The target was a Knr4/Smi1-like domain-containing protein from Burkholderiaceae.

Target sequence: MTEAAPEWFAAWFKSKFQMPVPEAFGDYLSKHPNGLWSQAGSLWKADDIIDATEERDLQDKGVCMIGTTAFEAIFLLRARDGRVFAVDKFDYSQVDAWFSGLDSCICLLDFEEVPARQG

Starting minibinder sequence: SYEEVFDRQLERLEELKKRASTEEEKESYRAIYSFYKYAWEKFDAAYKAYKRTGGDRELLIASLSFYTRIIQREIDKLEALIEENRRRRN

All structures and outcomes here were computed predictions, not measurements.

## Mutant 1

p.Phe66Val shrank a residue in the binder's third helix that had nestled among target Ala40, Thr69, Phe75, Ala86, Ala97 and Leu109. Its predicted effect on binding was unfavorable, and the starting design was kept. The mutant could not be placed reliably on the target. In this background, valine probably left too much of the mostly nonpolar pocket empty.

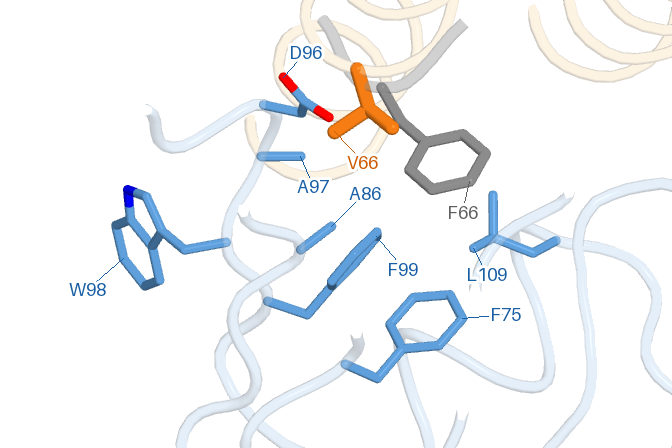
p.Phe66Val overlaid on the earlier pose near target Phe75, Ala86 and Leu109, with the old side chain gray, the new one orange and target residues blue. The close-ups each come from a single predicted structure, whose polar contacts are dashed; the text follows the consensus of the predictions, so the two can differ.

## Mutant 2

p.Arg69Met + p.Ile70Val altered two neighbors in helix 3. Binder Arg69 had hydrogen-bonded to the backbone of target Val95 and touched target Asp96, while binder Ile70 lay against target Phe71. The pair was predicted to leave affinity about the same and was not kept. Both new residues touched target Asp96, and Val70 still reached target Phe71, though binder Ala31 no longer did. The backbone hydrogen bond appeared dispensable in this combination.

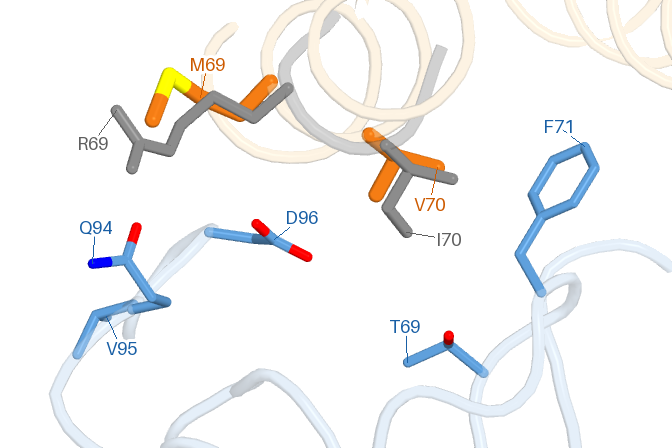
p.Arg69Met + p.Ile70Val beside target Phe71, Val95 and Asp96.

## Mutant 3

p.Phe66Glu + p.Arg69Lys replaced the binder's pocket-filling ring and the arginine beside target Val95 and Asp96. Carrying both, the binder was expected to be weaker than the starting design, which was retained. No dependable bound structure emerged. Burying a carboxylate was a plausible cost, but its effect was not separated from the lysine's.

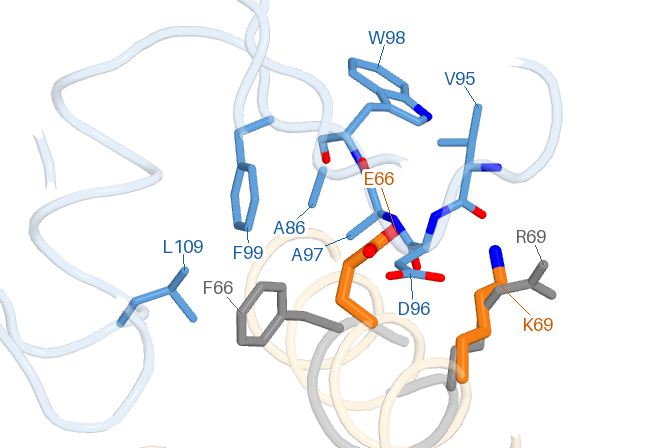
p.Phe66Glu + p.Arg69Lys overlaid on the earlier pose near target Ala86, Val95 and Asp96.

## Mutant 4

p.Arg73Tyr replaced the helix 3 arginine that formed a salt bridge with target Asp96. When it was introduced, predicted binding declined, and the change was dropped. The binding geometry was uncertain, but a neutral ring presumably could not replace the charge pairing.

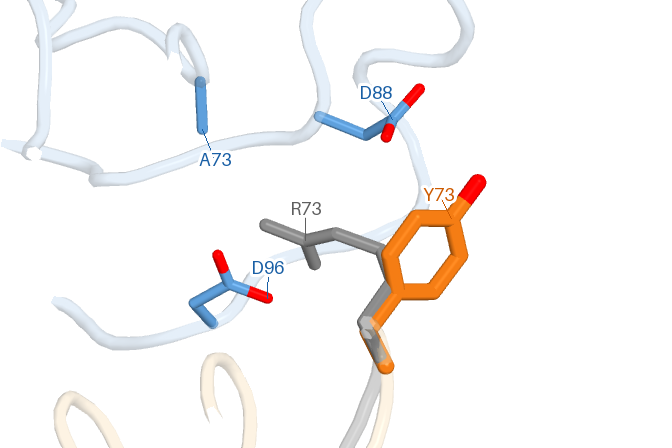
p.Arg73Tyr overlaid on the earlier pose near target Ala73, Asp88 and Asp96.

## Mutant 5

p.Tyr67Asn put a small amide in helix 3 where the tyrosine had rested against target Leu109. The computed call on binding was unfavorable, so tyrosine stayed. The new contacts could not be assigned with confidence. Short, polar asparagine was probably a poor partner for leucine.

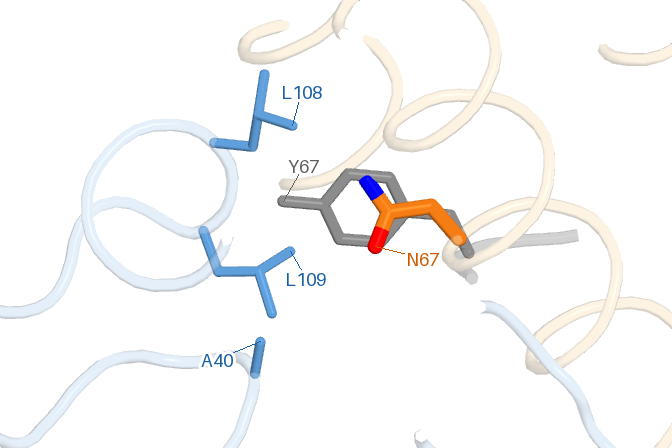
p.Tyr67Asn near target Ala40, Leu108 and Leu109.

## Mutant 6

p.Arg73Pro exchanged the binder's salt-bridge partner for target Asp96 for proline. Incorporating it reduced predicted affinity, and it was set aside. The model gave no trustworthy placement. Besides removing the charge, proline lacks a backbone amide hydrogen and may have distorted helix 3.

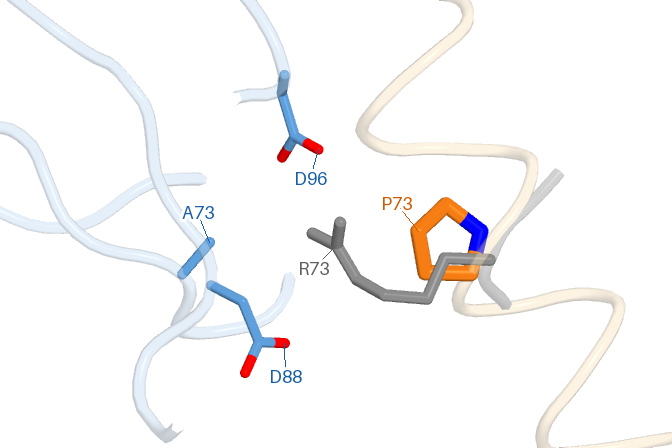
p.Arg73Pro overlaid on the earlier pose near target Ala73, Asp88 and Asp96.

## Mutant 7

p.Phe66Tyr + p.Tyr67Val added a hydroxyl to the binder's ring in the pocket and shortened the neighbor touching target Leu109. The mutant was predicted to bind much like the starting design and was not adopted. Binder Tyr66 kept most pocket contacts and hydrogen-bonded to the backbone of target Ala40. Binder Val67 made no lasting contact, while binder Phe43 reached target Leu108. Gains and losses may have cancelled.

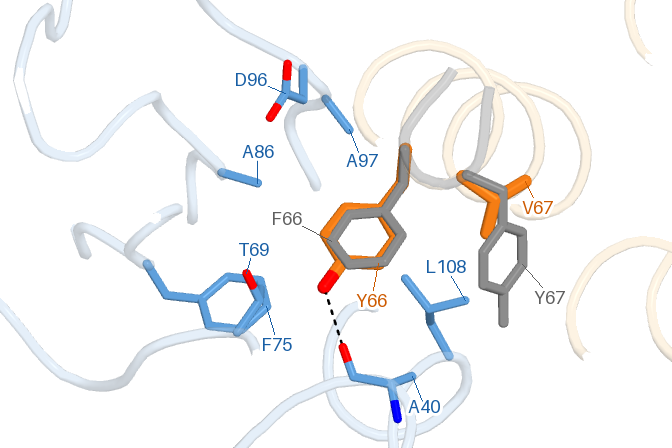
p.Phe66Tyr + p.Tyr67Val with target Ala40, Thr69, Phe75 and Leu108.

## Mutant 8

p.Ala62Leu enlarged a helix 3 residue that sat against target Phe99. With it in place, predicted binding held steady, and alanine was retained. The leucine only grazed target Ala97 and Trp98, and binder Ile32 gained contact with target Phe71. The extra bulk apparently found no cavity to fill.

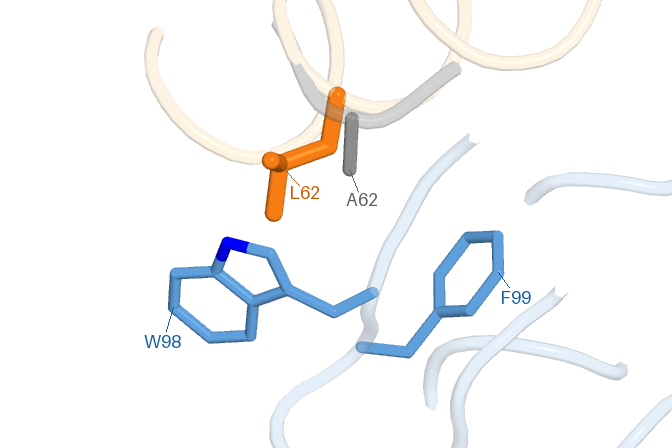
p.Ala62Leu beside target Trp98 and Phe99.

## Mutant 9

p.Phe66Asp put a short acid in place of the binder ring lodged by target Phe75, Ala86 and Leu109. Its modelled effect on binding was unfavorable, leaving the starting design in place. No reliable complex was obtained. Lost nonpolar contact and the cost of stripping water from a charge were likely reasons.

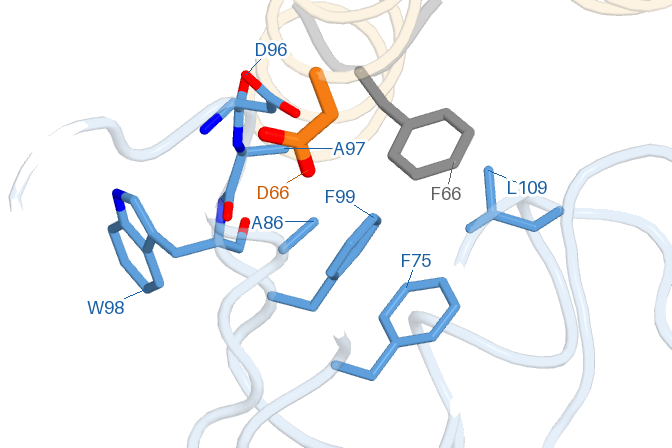
p.Phe66Asp overlaid on the earlier pose near target Phe75, Ala86 and Leu109.

## Mutant 10

p.Ser63Met lengthened a small polar residue in helix 3 that touched target Leu108. Incorporating it greatly boosted predicted affinity, and this became the best design so far. Met63 only brushed that leucine, while target Phe71 gained contact with binder Ile32 and lost it with binder Ile70. These contacts did not explain so large a gain. Methionine's greater hydrophobicity and helix propensity may have contributed.

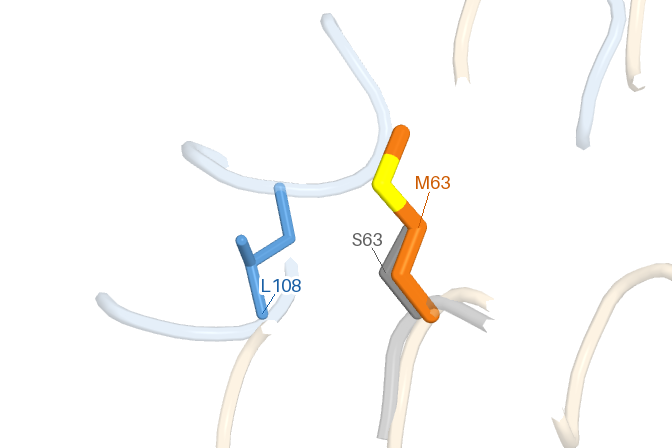
p.Ser63Met beside target Leu108.

## Mutant 11

p.Ser65Arg + p.Glu74Phe replaced, in helix 3, a serine hydrogen-bonded to the backbone of target Asp96 and a glutamate lying against target Phe71. Carrying the pair, the binder was expected to be far weaker than the best design so far, and neither change was kept. Arg65 scarcely reached the aspartate. Phe74 touched target Phe71, but binder Ile32 lost that contact. The missing hydrogen bond may have mattered, though neither change was tested alone.

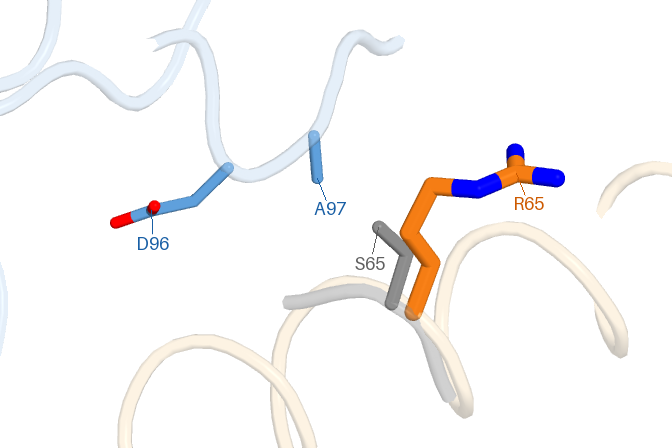
p.Ser65Arg beside target Asp96 and Ala97.

## Mutant 12

p.Tyr38Asn shortened a residue in the binder's second helix that leaned on target Gln39. When it was introduced into the best design so far, predicted binding declined sharply, so tyrosine stayed. Asn38 still touched the glutamine, leaving the drop unexplained by the contacts. The broad ring may have covered more surface or supported the binder's fold.

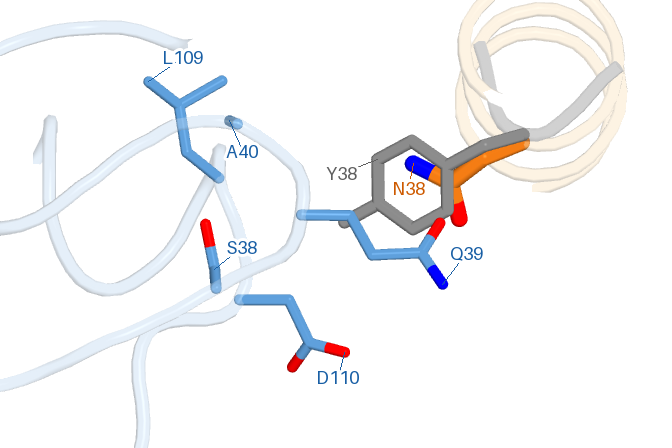
p.Tyr38Asn near target Ser38, Gln39 and Ala40.

## Mutant 13

p.Arg73Ser removed a binder arginine that by now formed salt bridges with target Asp88 as well as Asp96. The computed call on binding was strongly unfavorable, and the change was discarded. The bound arrangement was unresolved. Serine presumably lacked both the reach and the charge for this acidic patch.

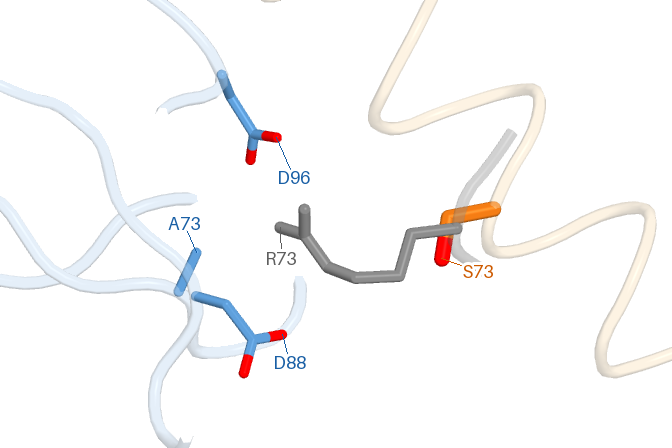
p.Arg73Ser near target Ala73, Asp88 and Asp96.

## Mutant 14

p.Thr68Val swapped a hydroxyl for a methyl at a helix 3 position with no persistent target contact. It made no clear difference to predicted affinity and was not carried forward. Valine also stayed clear of the target, which probably explained the tolerance.

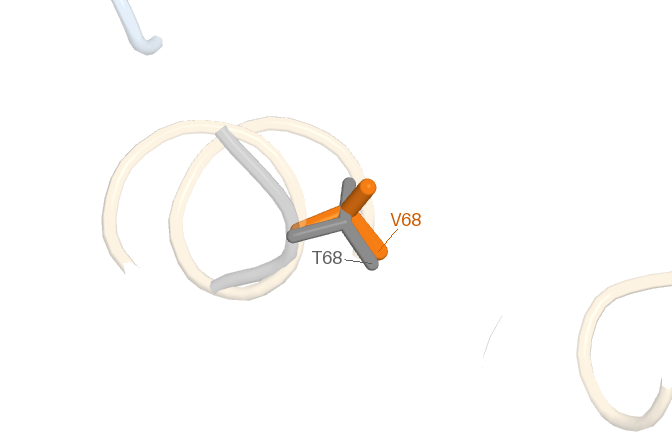
p.Thr68Val, with no target residue close enough to be drawn.

## Mutant 15

p.Ser65Lys + p.Arg73Tyr replaced the binder serine bonded to the backbone of target Asp96 and the arginine paired with target Asp88 and Asp96. The mutant was predicted to be a much weaker binder than the best design so far and was dropped. Its position on the target was uncertain. Tyrosine alone had hurt in mutant 4, making the lost salt bridges a likely cause; lysine's share was unknown.

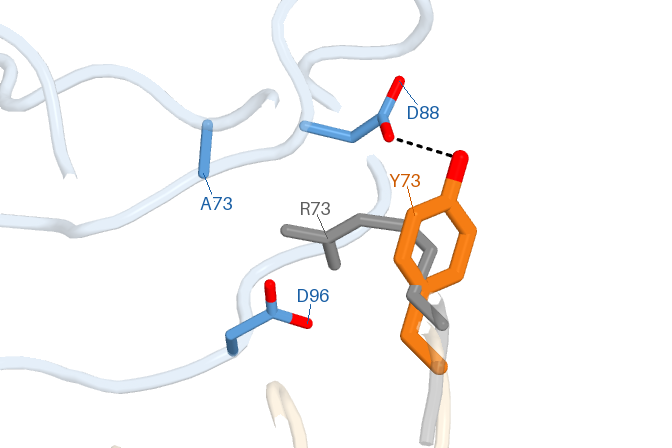
p.Arg73Tyr near target Ala73, Asp88 and Asp96.

## Mutant 16

p.Glu74Met replaced the binder's acidic side chain against target Phe71 with a flexible, nonpolar one. On its introduction, predicted binding improved, and it joined Met63 in the best design so far. Met74 kept the contact with target Phe71. Binder Arg73 and Lys77 also reached that ring, while binder Ala31, Ile32 and Phe35 left it, and Lys77 formed a salt bridge with target Glu72. Methionine probably suited the aromatic surface better, and removing a negative charge may have eased repulsion from the acidic target.

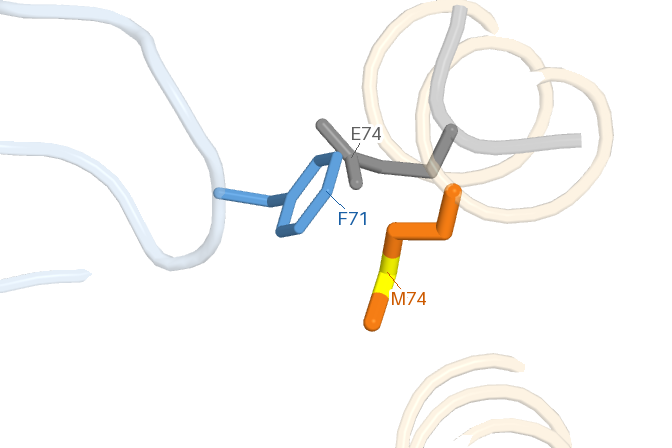
p.Glu74Met beside target Phe71.

## Mutant 17

p.Tyr38Gln + p.Met74Trp altered the binder residues touching target Gln39 and Phe71, respectively. The predicted effect on binding was strongly unfavorable, and both changes were discarded. Gln38 made only glancing contact with target Gln39, while Trp74 still met target Phe71. Loss of the tyrosine ring was a plausible cause, as in mutant 12, although tryptophan's bulk could also have contributed.

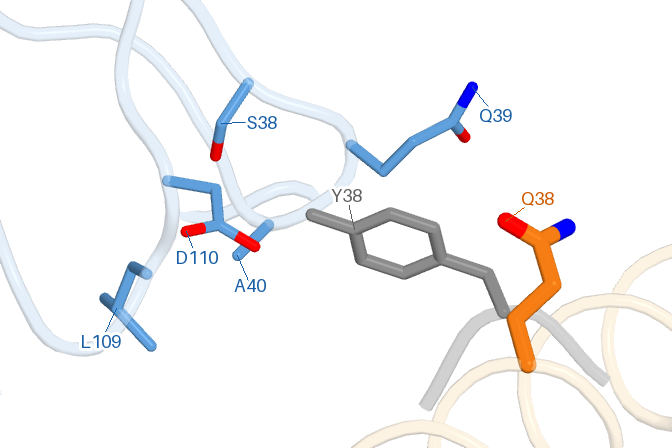
p.Tyr38Gln near target Ser38, Gln39 and Ala40.

## Mutant 18

p.Leu59Asn + p.Phe66Val replaced a helix 3 leucine touching target Leu108 and the ring seated among target Ala40, Thr69, Phe75, Ala86, Ala97 and Leu109. Incorporating both greatly boosted predicted affinity, making this the best design so far.

Binder Asn59 touched target Phe99 and hydrogen-bonded to target Ser100, including its backbone, and Ser104. Binder Val66 lay against target Phe99 and Leu109. Binder Phe35 traded target Ala70 for Ala40, binder Ile70 reached target Ala40 and Thr69, and binder Ser65 lost its hydrogen bond. The helix seemed to have settled differently, with a new polar anchor and with Ile70 covering part of the vacated pocket. This comparison alone could not divide the credit.

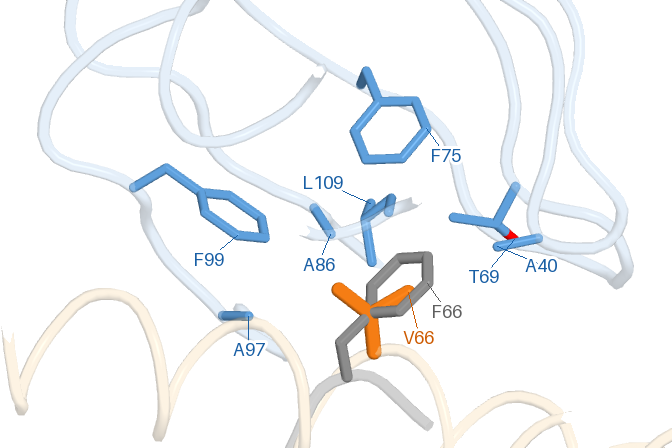
p.Phe66Val with target Ala40, Thr69, Phe99 and Leu109.

## Mutant 19

p.Val66Phe restored the ring where the binder's valine touched target Phe99 and Leu109. When it was introduced, predicted binding declined, so valine was kept. Phe66 re-entered the pocket and binder Ser65 regained its bond to the backbone of target Asp96, but binder Phe35, Tyr67 and Ile70 all lost contact with target Ala40. Valine was therefore favored here, unlike in mutant 1. Its smaller size may have allowed a fit that paid off only with some or all of Asn59, Met63 and Met74 in the binder.

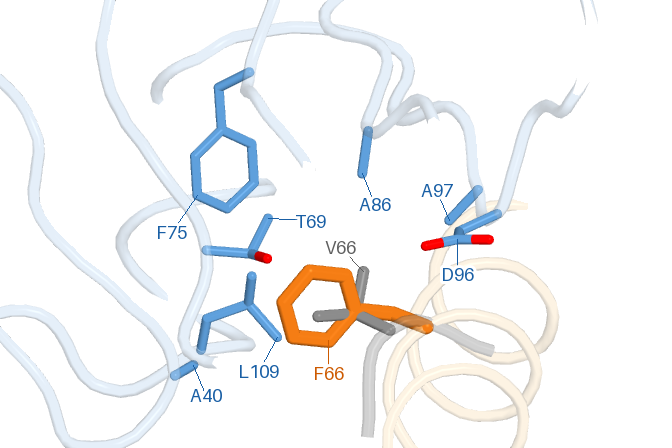
p.Val66Phe with target Ala40, Thr69, Phe75 and Leu109.

## Best design overall

Mutant 18 ranked highest, with predicted binding far better than that of the starting design. It carried p.Leu59Asn + p.Ser63Met + p.Phe66Val + p.Glu74Met, and its interface was modelled with confidence.

Final sequence: SYEEVFDRQLERLEELKKRASTEEEKESYRAIYSFYKYAWEKFDAAYKAYKRTGGDRENLIAMLSVYTRIIQRMIDKLEALIEENRRRRN

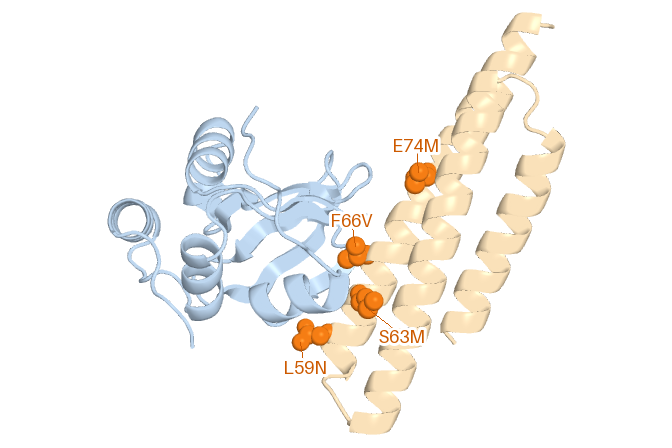
The final complex, with the target pale blue, the binder pale orange and side chains that differ from the start as orange spheres.

## What the predictions favored

The binder's third helix carried most of the interface. The predictions favored a positively charged Arg73 facing target Asp88 and Asp96, and flexible, nonpolar methionines at binder position 63, by target Leu108 and Leu109, and position 74, by target Phe71. They also favored binder Asn59, hydrogen-bonded to target Ser100 and Ser104, together with a compact, nonpolar Val66. The preferred size at position 66 depended on the rest of the binder, since phenylalanine beat valine in the starting design. Tyrosine was worth keeping at binder position 38, against target Gln39, and position 67, against target Ala40 and Leu109.

The predictions argued against acids at binder position 66, small amides at 38 or 67, and tyrosine, proline or serine at 73. Long basic residues at 65 and aromatic rings at 74 appeared only in poorly ranked pairs, so they remained suspect without being individually implicated. Leucine at 62 and valine at 68 brought no predicted benefit.